The target was a HEAT repeat domain-containing protein from Flavobacteriaceae.

Target sequence: MQNIENLISKIIPPDSREEREGFTNDEIISALTSEEHKAVEIRLIQMLDKKADLLIGQTLVKMESVNSLSTLLKRLELKNSPFERIIWAGLINNLKMGDPEMEKIAFEEFEKLEFIYAIQGGIFLDLIKFDSPRINCRIELFVNHKYDLVAHHAKMVLNHNGYADAFNEKAVHNRWWELWK

Starting nanobody (VHH), numbered sequentially along the chain: EVQLVESGGGVVQPGGSLRLSCAASGFTFSAYFMYWYRQAAGIERELIASISDDGLTYYVDSVKGRFTISRDNSENTMYLQMNSLRAEDTGLYYCAALRRWIYEDIRDVGELYWGQGTLVTVSS

The two are predicted to dock like this:
């Protein structure tokens, strides 16, 4: 049996970029006991209070840590980049299972987002998770974009053929373009 | 080093089926969006199917309903099941990978890694 300190060390994201690439703690999180979950939660919140770290924020959301909300909100308020503010608002929105204020922030930051960030790796996937007609309407402006990956990602999130897993019924019901008829 | 190696190509008659594989190494496969492209002779390489890190799929109209993309993150492998093959499906099939950047510094994301391709020939 692993002791609690060893378990916590495997959940905490590494510091170096090379070790952080593809880092995952999903299996360990799913196996936590109630007491381990509480101990890890407290430690990660303390770490997030000291340093903005997106992987720690994501870990707390995976753990369904309602206690982390105030710290997540603090990190969102301190971020200046439209890209980062969209991501942090998305974490809070996920944890709260939808939040109109987070959707408002994401839409406003999307309007400011520099083009380069829209084409560098899938921000549209984060944006559609707000389930927002106005966000999705703006994504539609990109479906014929001159940069192939930007146009493709816009089409992917707006016209997807469902997920590869068994969770299809909600995705079919949430076809965004049909909500604006 | 990032490496993508396609396999499963071959010669098949119209109406037949093939299953392509893309074996990935040198990166954590589960964090990447994965793509299939194809290139017919004299034509630019075209995207035909994609699958996100969380399993969202997309197909272009010419393959929708006939091709199925999937991934097995435990084996670091992406697949393309191709059914009801047609002569116009003949070409060199490439896999590609795109790092999802929401977990990391955004300065290095957005580049595609490419495989070397596997040939699919559909002829009677």
């Amino acid at each position: 049996m692993q002791n609690i300190e060893n378990l916590i060390s495997k959940i905490i994201p590494p510091d170096s970029r090379e070790e952080r690439e593809g880092f995952t703690n999903d299996e360990i999180i799913s196996a936590l006991t109630s007491e381990e979950h509480k101990a890890v939660e407290i430690r990660l919140i303390q770490m997030l209070d000291k340093k903005a770290d997106l992987l720690i924020g994501q870990t707390l959301v995976k753990m369904e840590s309602v206690n982390s909300l105030s710290t997540l909100l603090k990190r969102l308020e301190l971020k200046n980049s439209p890209f980062e503010r969209i991501i942090w608002a998305g974490l809070i929105n996920n944890l709260k299972m939808g939040d109109p204020e987070m959707e408002k922030i994401a839409f406003e930051e999307f309007e400011k987002l520099e083009f380069i960030y829209a084409i560098q790796g899938g921000i549209f996937l984060d944006l559609i998770k707000f389930d927002s007609p106005r966000i999705n309407c703006r994504i539609e402006l990109f479906v014929n974009h001159k940069y192939d990956l930007v146009a493709h990602h816009a089409k992917m999130v707006l016209n997807h053929n469902g997920y590869a897993d068994a969770f299809n019924e909600k995705a079919v019901h949430n076809r965004w373009w049909e909500l604006w008829k | 080093e990032v490496q993508l190696v396609e396999s499963g190509g071959g010669v098949v008659q119209p109406g037949g089926s093939l299953r392509l594989s893309c074996a990935a190494s040198g990166f954590t496969f589960s964090a990447y969006f994965m793509y299939w492209y194809r290139q017919a002779a004299g034509i630019e390489r075209e995207l035909i199917a994609s699958i996100s890190d969380d399993g969202l799929t997309y197909y272009v109209d010419s393959v929708k309903g006939r091709f199925t993309i999937s991934r097995d993150n435990s084996e670091n492998t992406m697949y393309l099941q191709m059914n009801s093959l047609r002569a116009e499906d003949t070409g060199l099939y490439y896999c590609a990978a795109l790092r999802r950047w929401i977990y990391e510094d955004i300065r290095d994301v957005g580049e595609l890694y490419w495989g070397q391709g596997t040939l699919v020939t559909v002829s009677s």

Every structure and binding effect described here was computed, and none was measured.

The first design carried Thr57Asp + Ile102Val, which I read as a non-event for predicted binding. In the binder's CDR2, Thr57 had hydrogen-bonded to the backbone of target Asn161 and Gly162; Asp57 bonded to neighboring His160 instead, perhaps compensating. In CDR3, the shorter Val102 lost the contact with target Ile87. The starting nanobody remained the running best.

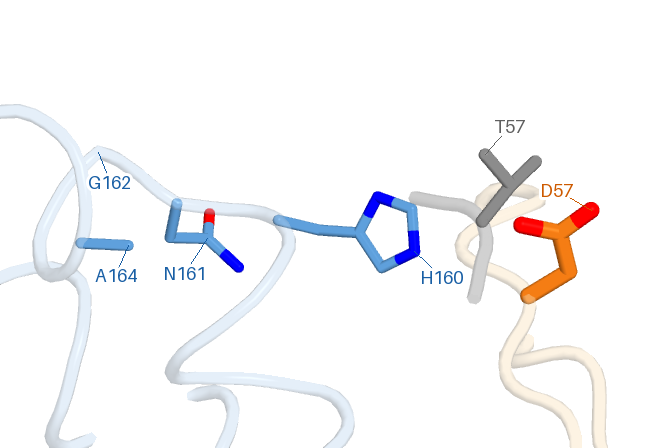
Thr57Asp beside target His160, Asn161, Gly162 and Ala164, with the old side chain gray, the new one orange and target residues blue. Throughout, dashed lines are the polar contacts of just the one model drawn; the discussion ignores those that don't recur across predictions.

The predicted effect of Arg100Val on binding was detrimental. Arg100, in CDR3, had formed a salt bridge with target Asp126, despite the like charge of Lys129 nearby. Valine only grazed target Gly121, and the binder shifted. A new salt bridge from binder Asp105 to target Arg17 apparently did not make up the difference.

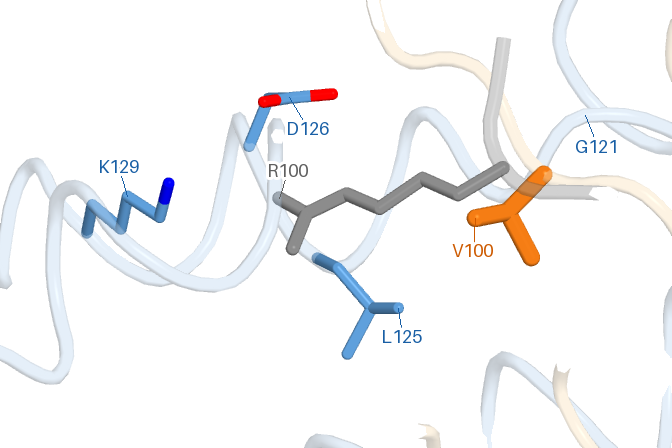
Arg100Val with target Gly121, Leu125, Asp126 and Lys129.

Introducing Arg100Tyr decreased the binder's modelled affinity. Tyrosine found no lasting partner, the binder moved again, and its Trp101 and Ile102 came away from target Ile123 and Ile87, respectively. With both a small aliphatic residue and a large aromatic one falling short, I inferred that this position needed a positive charge able to reach target Asp126.

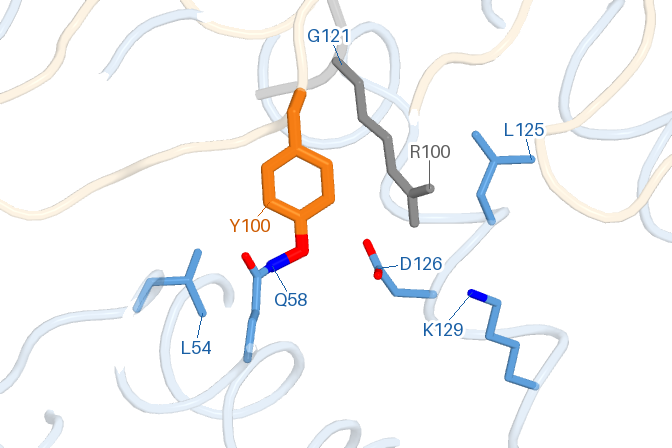
Arg100Tyr with target Leu54, Gln58, Gly121, Leu125, Asp126 and Lys129.

As I saw it, Trp101Tyr + Ile102Leu made no real difference to predicted binding. Tyr101 kept the tryptophan's contacts with target Phe83 and Gly121 and exchanged Ile123 for Ile87, while Leu102 had no stable contact. Elsewhere, binder Glu104 gained a salt bridge to target Arg20, and binder Thr28 lost its hydrogen bond to the backbone of target Glu21.

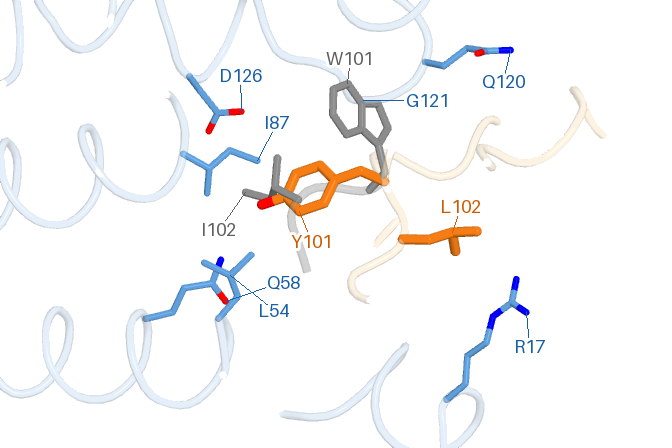
Trp101Tyr + Ile102Leu amid target residues including Ile87, Gln120 and Gly121.

The computed effect of Trp101Tyr alone was neutral. This time the smaller ring only brushed target Gln120 and Gly121, giving up the packing against Phe83 and Ile123. That this cost nothing appreciable suggested that the tryptophan's hydrophobic contacts contributed less than its size might imply.

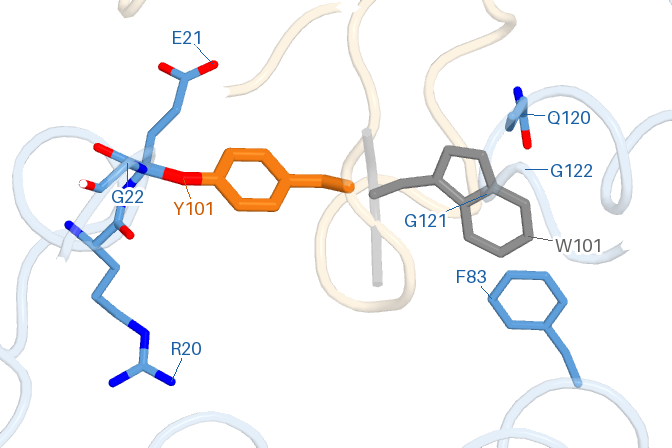
Trp101Tyr near target Phe83, Gln120, Gly121 and Gly122.

Putting Tyr58Thr into CDR2 left the predicted affinity essentially unchanged. Tyr58 had lain across target His152, Lys155, Met156 and Asn159, along a helix and into the following loop. Threonine retained His152 and Met156, possibly the part of that patch that mattered most. The binder shifted, bringing its framework Leu47 against target Asp148.

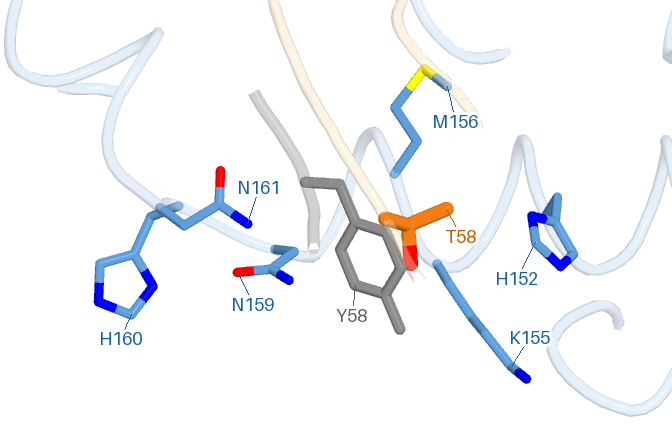
Tyr58Thr facing target His152, Lys155, Met156 and Asn159.

I took Glu104Gly to be a non-event for modelled binding. Removing this CDR3 side chain removed a hydrogen bond to the backbone of target Glu21, and glycine made no steady contact in its place. A polar contact that competes with water often yields little net benefit, which may have been the case here.

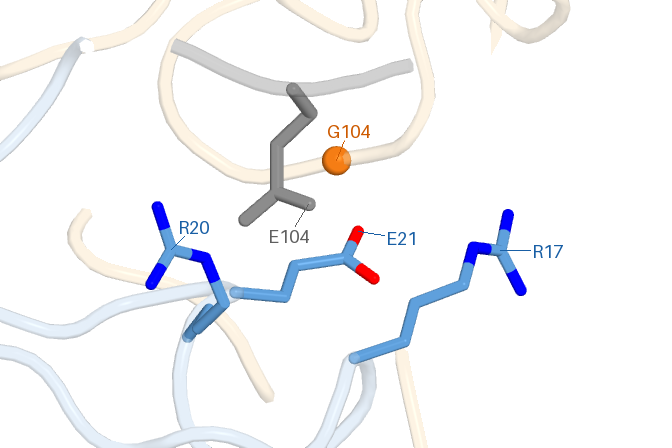
Glu104Gly with target Arg17, Arg20 and Glu21.

The effect of Ala31Tyr + Tyr59Phe on predicted binding was favorable. In CDR1, Ala31 had scarcely reached target Gly22, whereas Tyr31 rested against Glu21 and hydrogen-bonded to the backbone of target Phe23. In CDR2, Phe59 preserved both the packing and the backbone hydrogen bond with target Asn161, neither of which required the hydroxyl. The longer reach of Tyr31 seemed the likelier explanation, but neither substitution was tested alone. Both were carried forward in the new running best.

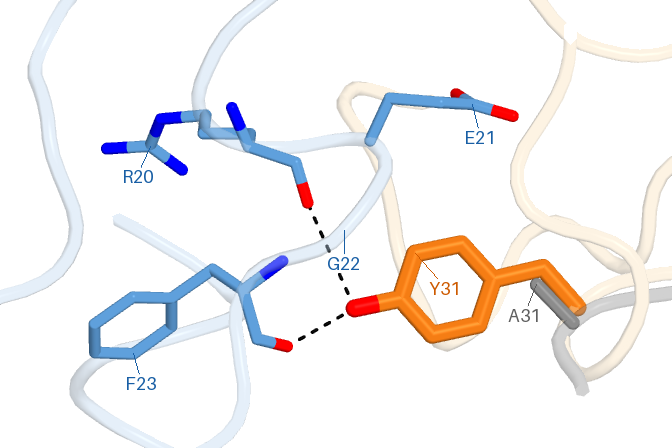
Ala31Tyr alongside target Arg20, Glu21, Gly22 and Phe23.

Adding Glu104Thr to that design left its expected affinity about the same. In the running best, binder Glu104 sat close to target Glu21, one negative charge beside another. Threonine removed that pairing but formed no lasting contact, so any repulsion had probably been mild. The substitution was not kept.

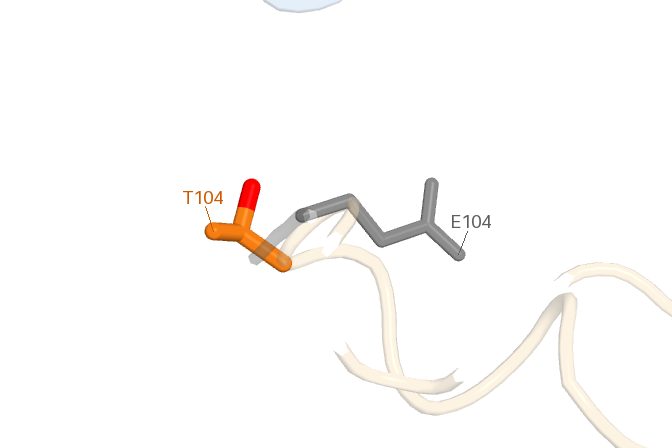
Glu104Thr, with the old binder laid onto the new pose and no target residue near enough to draw.

To my eye, Tyr58Thr + Trp101Leu was a loss for predicted binding. Thr58 again held only target His152 and Met156, while Leu101 kept the packing against target Phe83 and Gly121 and added a backbone hydrogen bond to the latter. The binder shifted, however, and CDR2 loosened: Gly55 and Thr57 lost backbone bonds to target Ala164 and Asn161, and binder Leu56 left target Tyr163. Tyr58Thr had been tolerated in the starting nanobody, but I could not separate the leucine's effect from that of the combination.

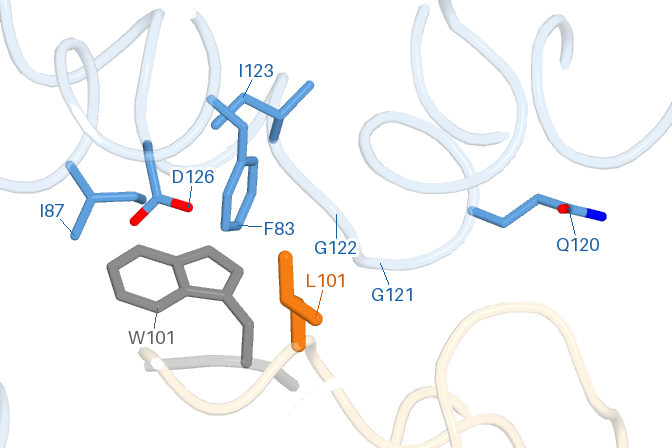
Trp101Leu among target residues including Phe83, Ile87, Gly121 and Ile123.

The predicted effect of Phe27Asn + Ser52Lys was severely detrimental. Phe27 in CDR1 had only skimmed target Glu21, and Ser52 in CDR2 had lightly touched target Leu125 and Met156. The variant could not be placed reliably on the target, so there were no new contacts to interpret. A long, charged lysine might have crowded that hydrophobic patch, or losing the phenylalanine might have unsettled CDR1.

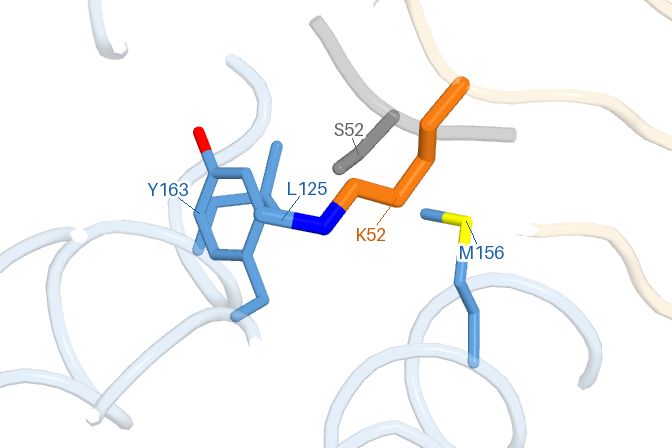
Ser52Lys with target Leu125, Met156 and Tyr163.

Introducing Ser50Trp + Gly55Arg sharply decreased the computed affinity. Within CDR2, Ser50 had packed against and hydrogen-bonded to target His152, and Gly55 had paired backbone to backbone with target Ala164. No trustworthy binding arrangement emerged. Both substitutions put a large side chain where a very small residue had approached the target closely, so I suspected crowding at one site or both.

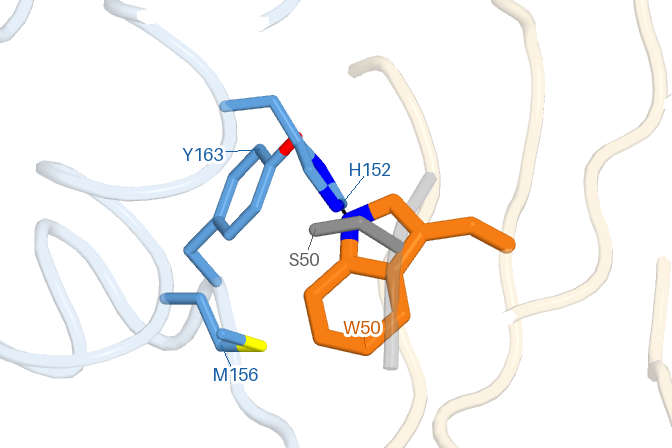
Ser50Trp with target His152, Met156 and Tyr163.

I judged Ile102Leu + Val109Ser inconsequential for predicted binding. Both CDR3 residues had been marginal in the running best, with Ile102 grazing target Leu54, Gln58 and Asp126, and Val109 grazing target Gln120 and Gly121. Leucine made no persistent contact and serine just reached target Tyr117, so little seemed to have been at stake.

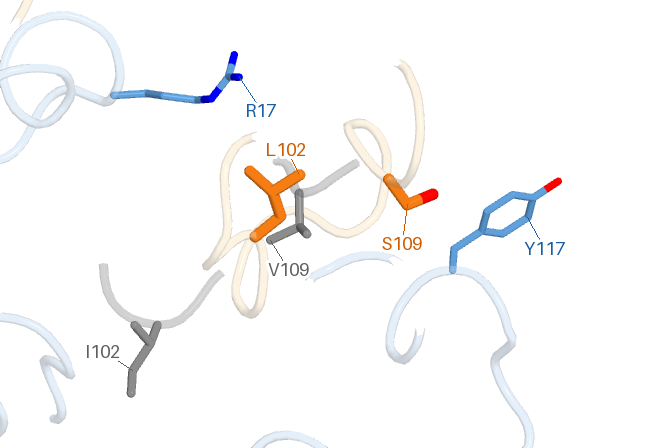
Ile102Leu + Val109Ser with target Arg17 and Tyr117, the old binder laid onto the new pose.

The modelled effect of Ser50Gly on binding was unfavorable. Glycine lost the hydrogen bond and packing with target His152, leaving only a glancing contact with Met156. Binder Thr57 also lost a hydrogen bond to the backbone of target Asn161. This single substitution suggested that being small was not enough at position 50, and that the serine hydroxyl did useful work against the histidine.

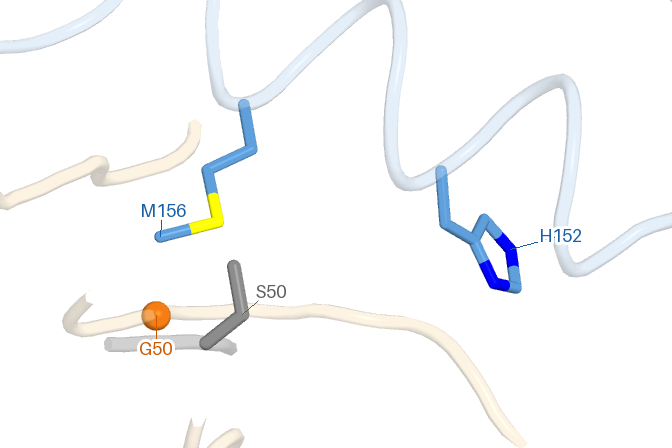
Ser50Gly opposite target His152 and Met156.

Bringing Thr57Ser + Leu98Phe into the binder lowered its predicted affinity. In CDR3, Phe98 settled against target Gly121, Leu149 and His153, where leucine had made only faint contact. But the binder shifted, and Ser57 lost the threonine's hydrogen bonds to target Asn161 and Gly162 and its packing against Ala164. Binder Phe59 lost its backbone bond to target Asn161 too. Whichever substitution was responsible, the added packing apparently did not repay the weakened grip of CDR2.

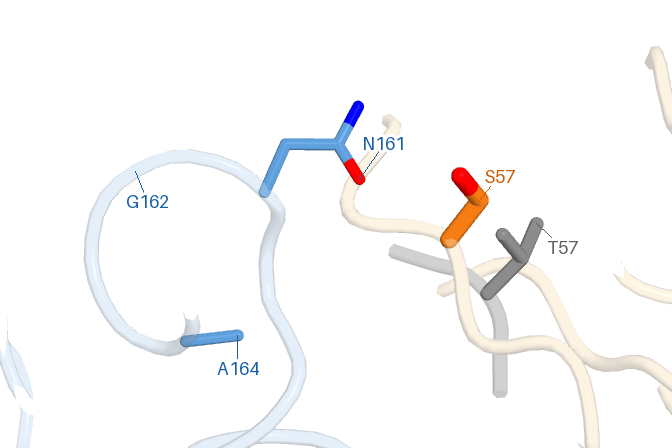
Thr57Ser beside target Asn161, Gly162 and Ala164.

On my reading, Tyr32Asp + Ile102Tyr was a loss for computed binding. Tyr102 gained packing against target Gln58, while Asp32 in CDR1 gave up a light contact with target Glu21. Nearby, binder Thr28 lost its hydrogen bonds to the backbone of target Glu21 and Gly22. An acid near that glutamate may have disturbed CDR1, though the paired substitutions left the cause open.

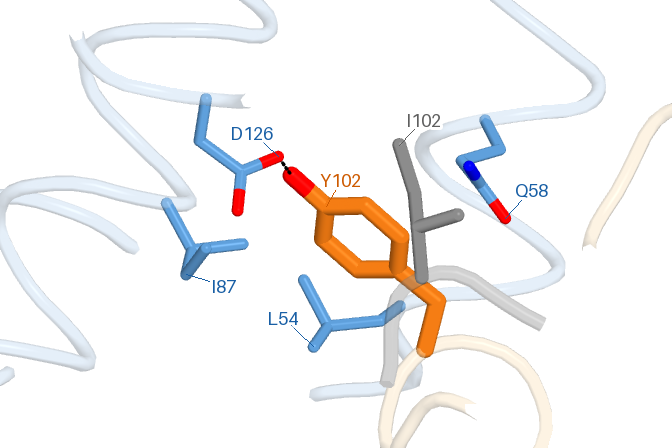
Ile102Tyr with target Leu54, Gln58, Ile87 and Asp126.

The effect of Trp101Arg on predicted binding was favorable. Tryptophan had leaned on target Phe83 and Gly121; arginine instead lay against Gln120 and formed a backbone-to-backbone hydrogen bond with it. The binder shifted, and its Leu98, Ile106 and Val109 gained packing against target Gln120, Tyr117 and Ile116, respectively. Binder Arg100 was also no longer close to the like charge of target Lys129, although binder Asp108 lost its salt bridge to target Arg17. Since Arg101 formed no salt bridge, I attributed the gain tentatively to the reseating of CDR3. This design became the running best.

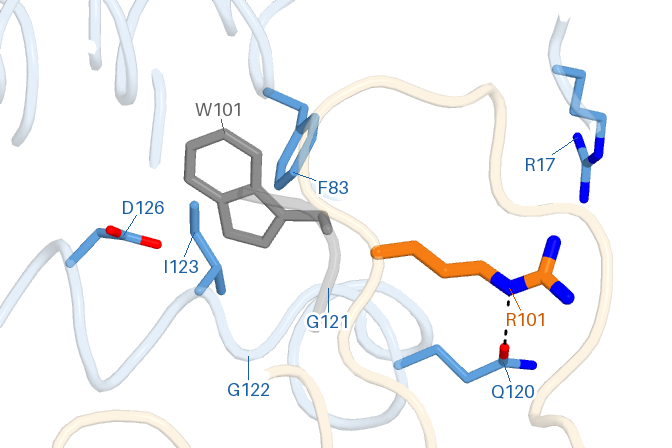
Trp101Arg amid target residues including Phe83, Gln120, Gly121 and Asp126.

Introducing Tyr58Arg + Ile106Leu greatly decreased the expected affinity. Tyr58 had covered target His152, Lys155, Met156 and Asn159, and binder Ile106 had fitted against target Ile116, Tyr117 and Gln120. The variant had no dependable position on the target, so any explanation was conjecture. Arginine could have been repelled by target Lys155, or leucine's different branching could have spoiled the CDR3 fit.

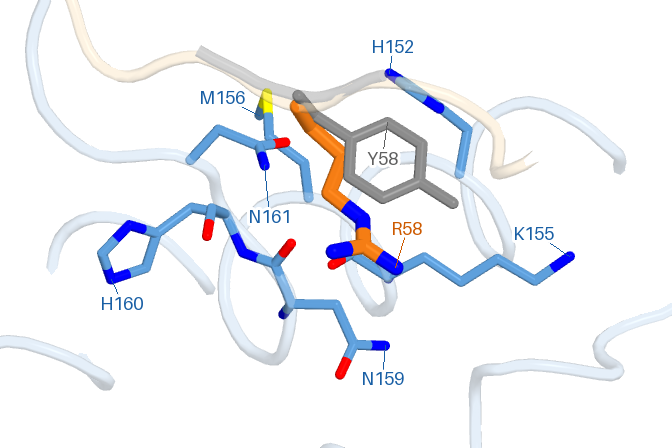
Tyr58Arg near target His152, Lys155, Met156 and Asn159, the variant laid onto the earlier design's pose.

The best design overall carried Ala31Tyr + Tyr59Phe + Trp101Arg. It was predicted to bind better than the starting nanobody, with moderate confidence in its interface.

Final sequence: EVQLVESGGGVVQPGGSLRLSCAASGFTFSYYFMYWYRQAAGIERELIASISDDGLTYFVDSVKGRFTISRDNSENTMYLQMNSLRAEDTGLYYCAALRRRIYEDIRDVGELYWGQGTLVTVSS

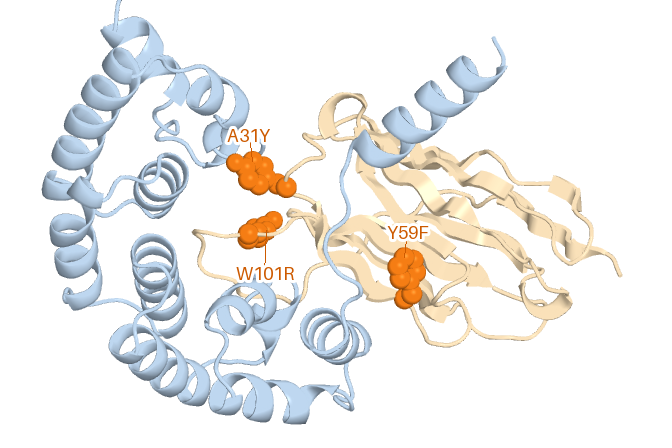
The whole final complex, with the target pale blue, the binder pale orange and side chains that differ from the start as orange spheres.

Taken together, the predictions favored a binder whose CDR2 held the target helix around His152 and Met156 and the loop from Asn159 to Ala164. That meant a small hydrogen-bonding side chain at binder position 50, hydrophobic packing from Leu56, and intact backbone bonds from positions 55, 57 and 59. Position 58 accepted tyrosine or, as a lone substitution, threonine. Binder Phe33 and Tyr35, never varied, supplied aromatic contacts around target His153.

In CDR3, the predictions favored arginine at 100 to pair with target Asp126, arginine at 101 against target Gln120, and aliphatic residues at 106 and 109 against target Ile116, while positions 102 and 104 tolerated several changes. Tyr31 and Phe59 were favored as a pair, although Tyr31 was not among the final design's main contacts. The things to avoid were removing the Ser50 hydroxyl or the Arg100 charge and loosening the CDR2 backbone bonds. On the weaker evidence of paired substitutions, the predictions also disfavored an acid at 32, bulk at 50, and long, positively charged side chains at 52, 55 or 58.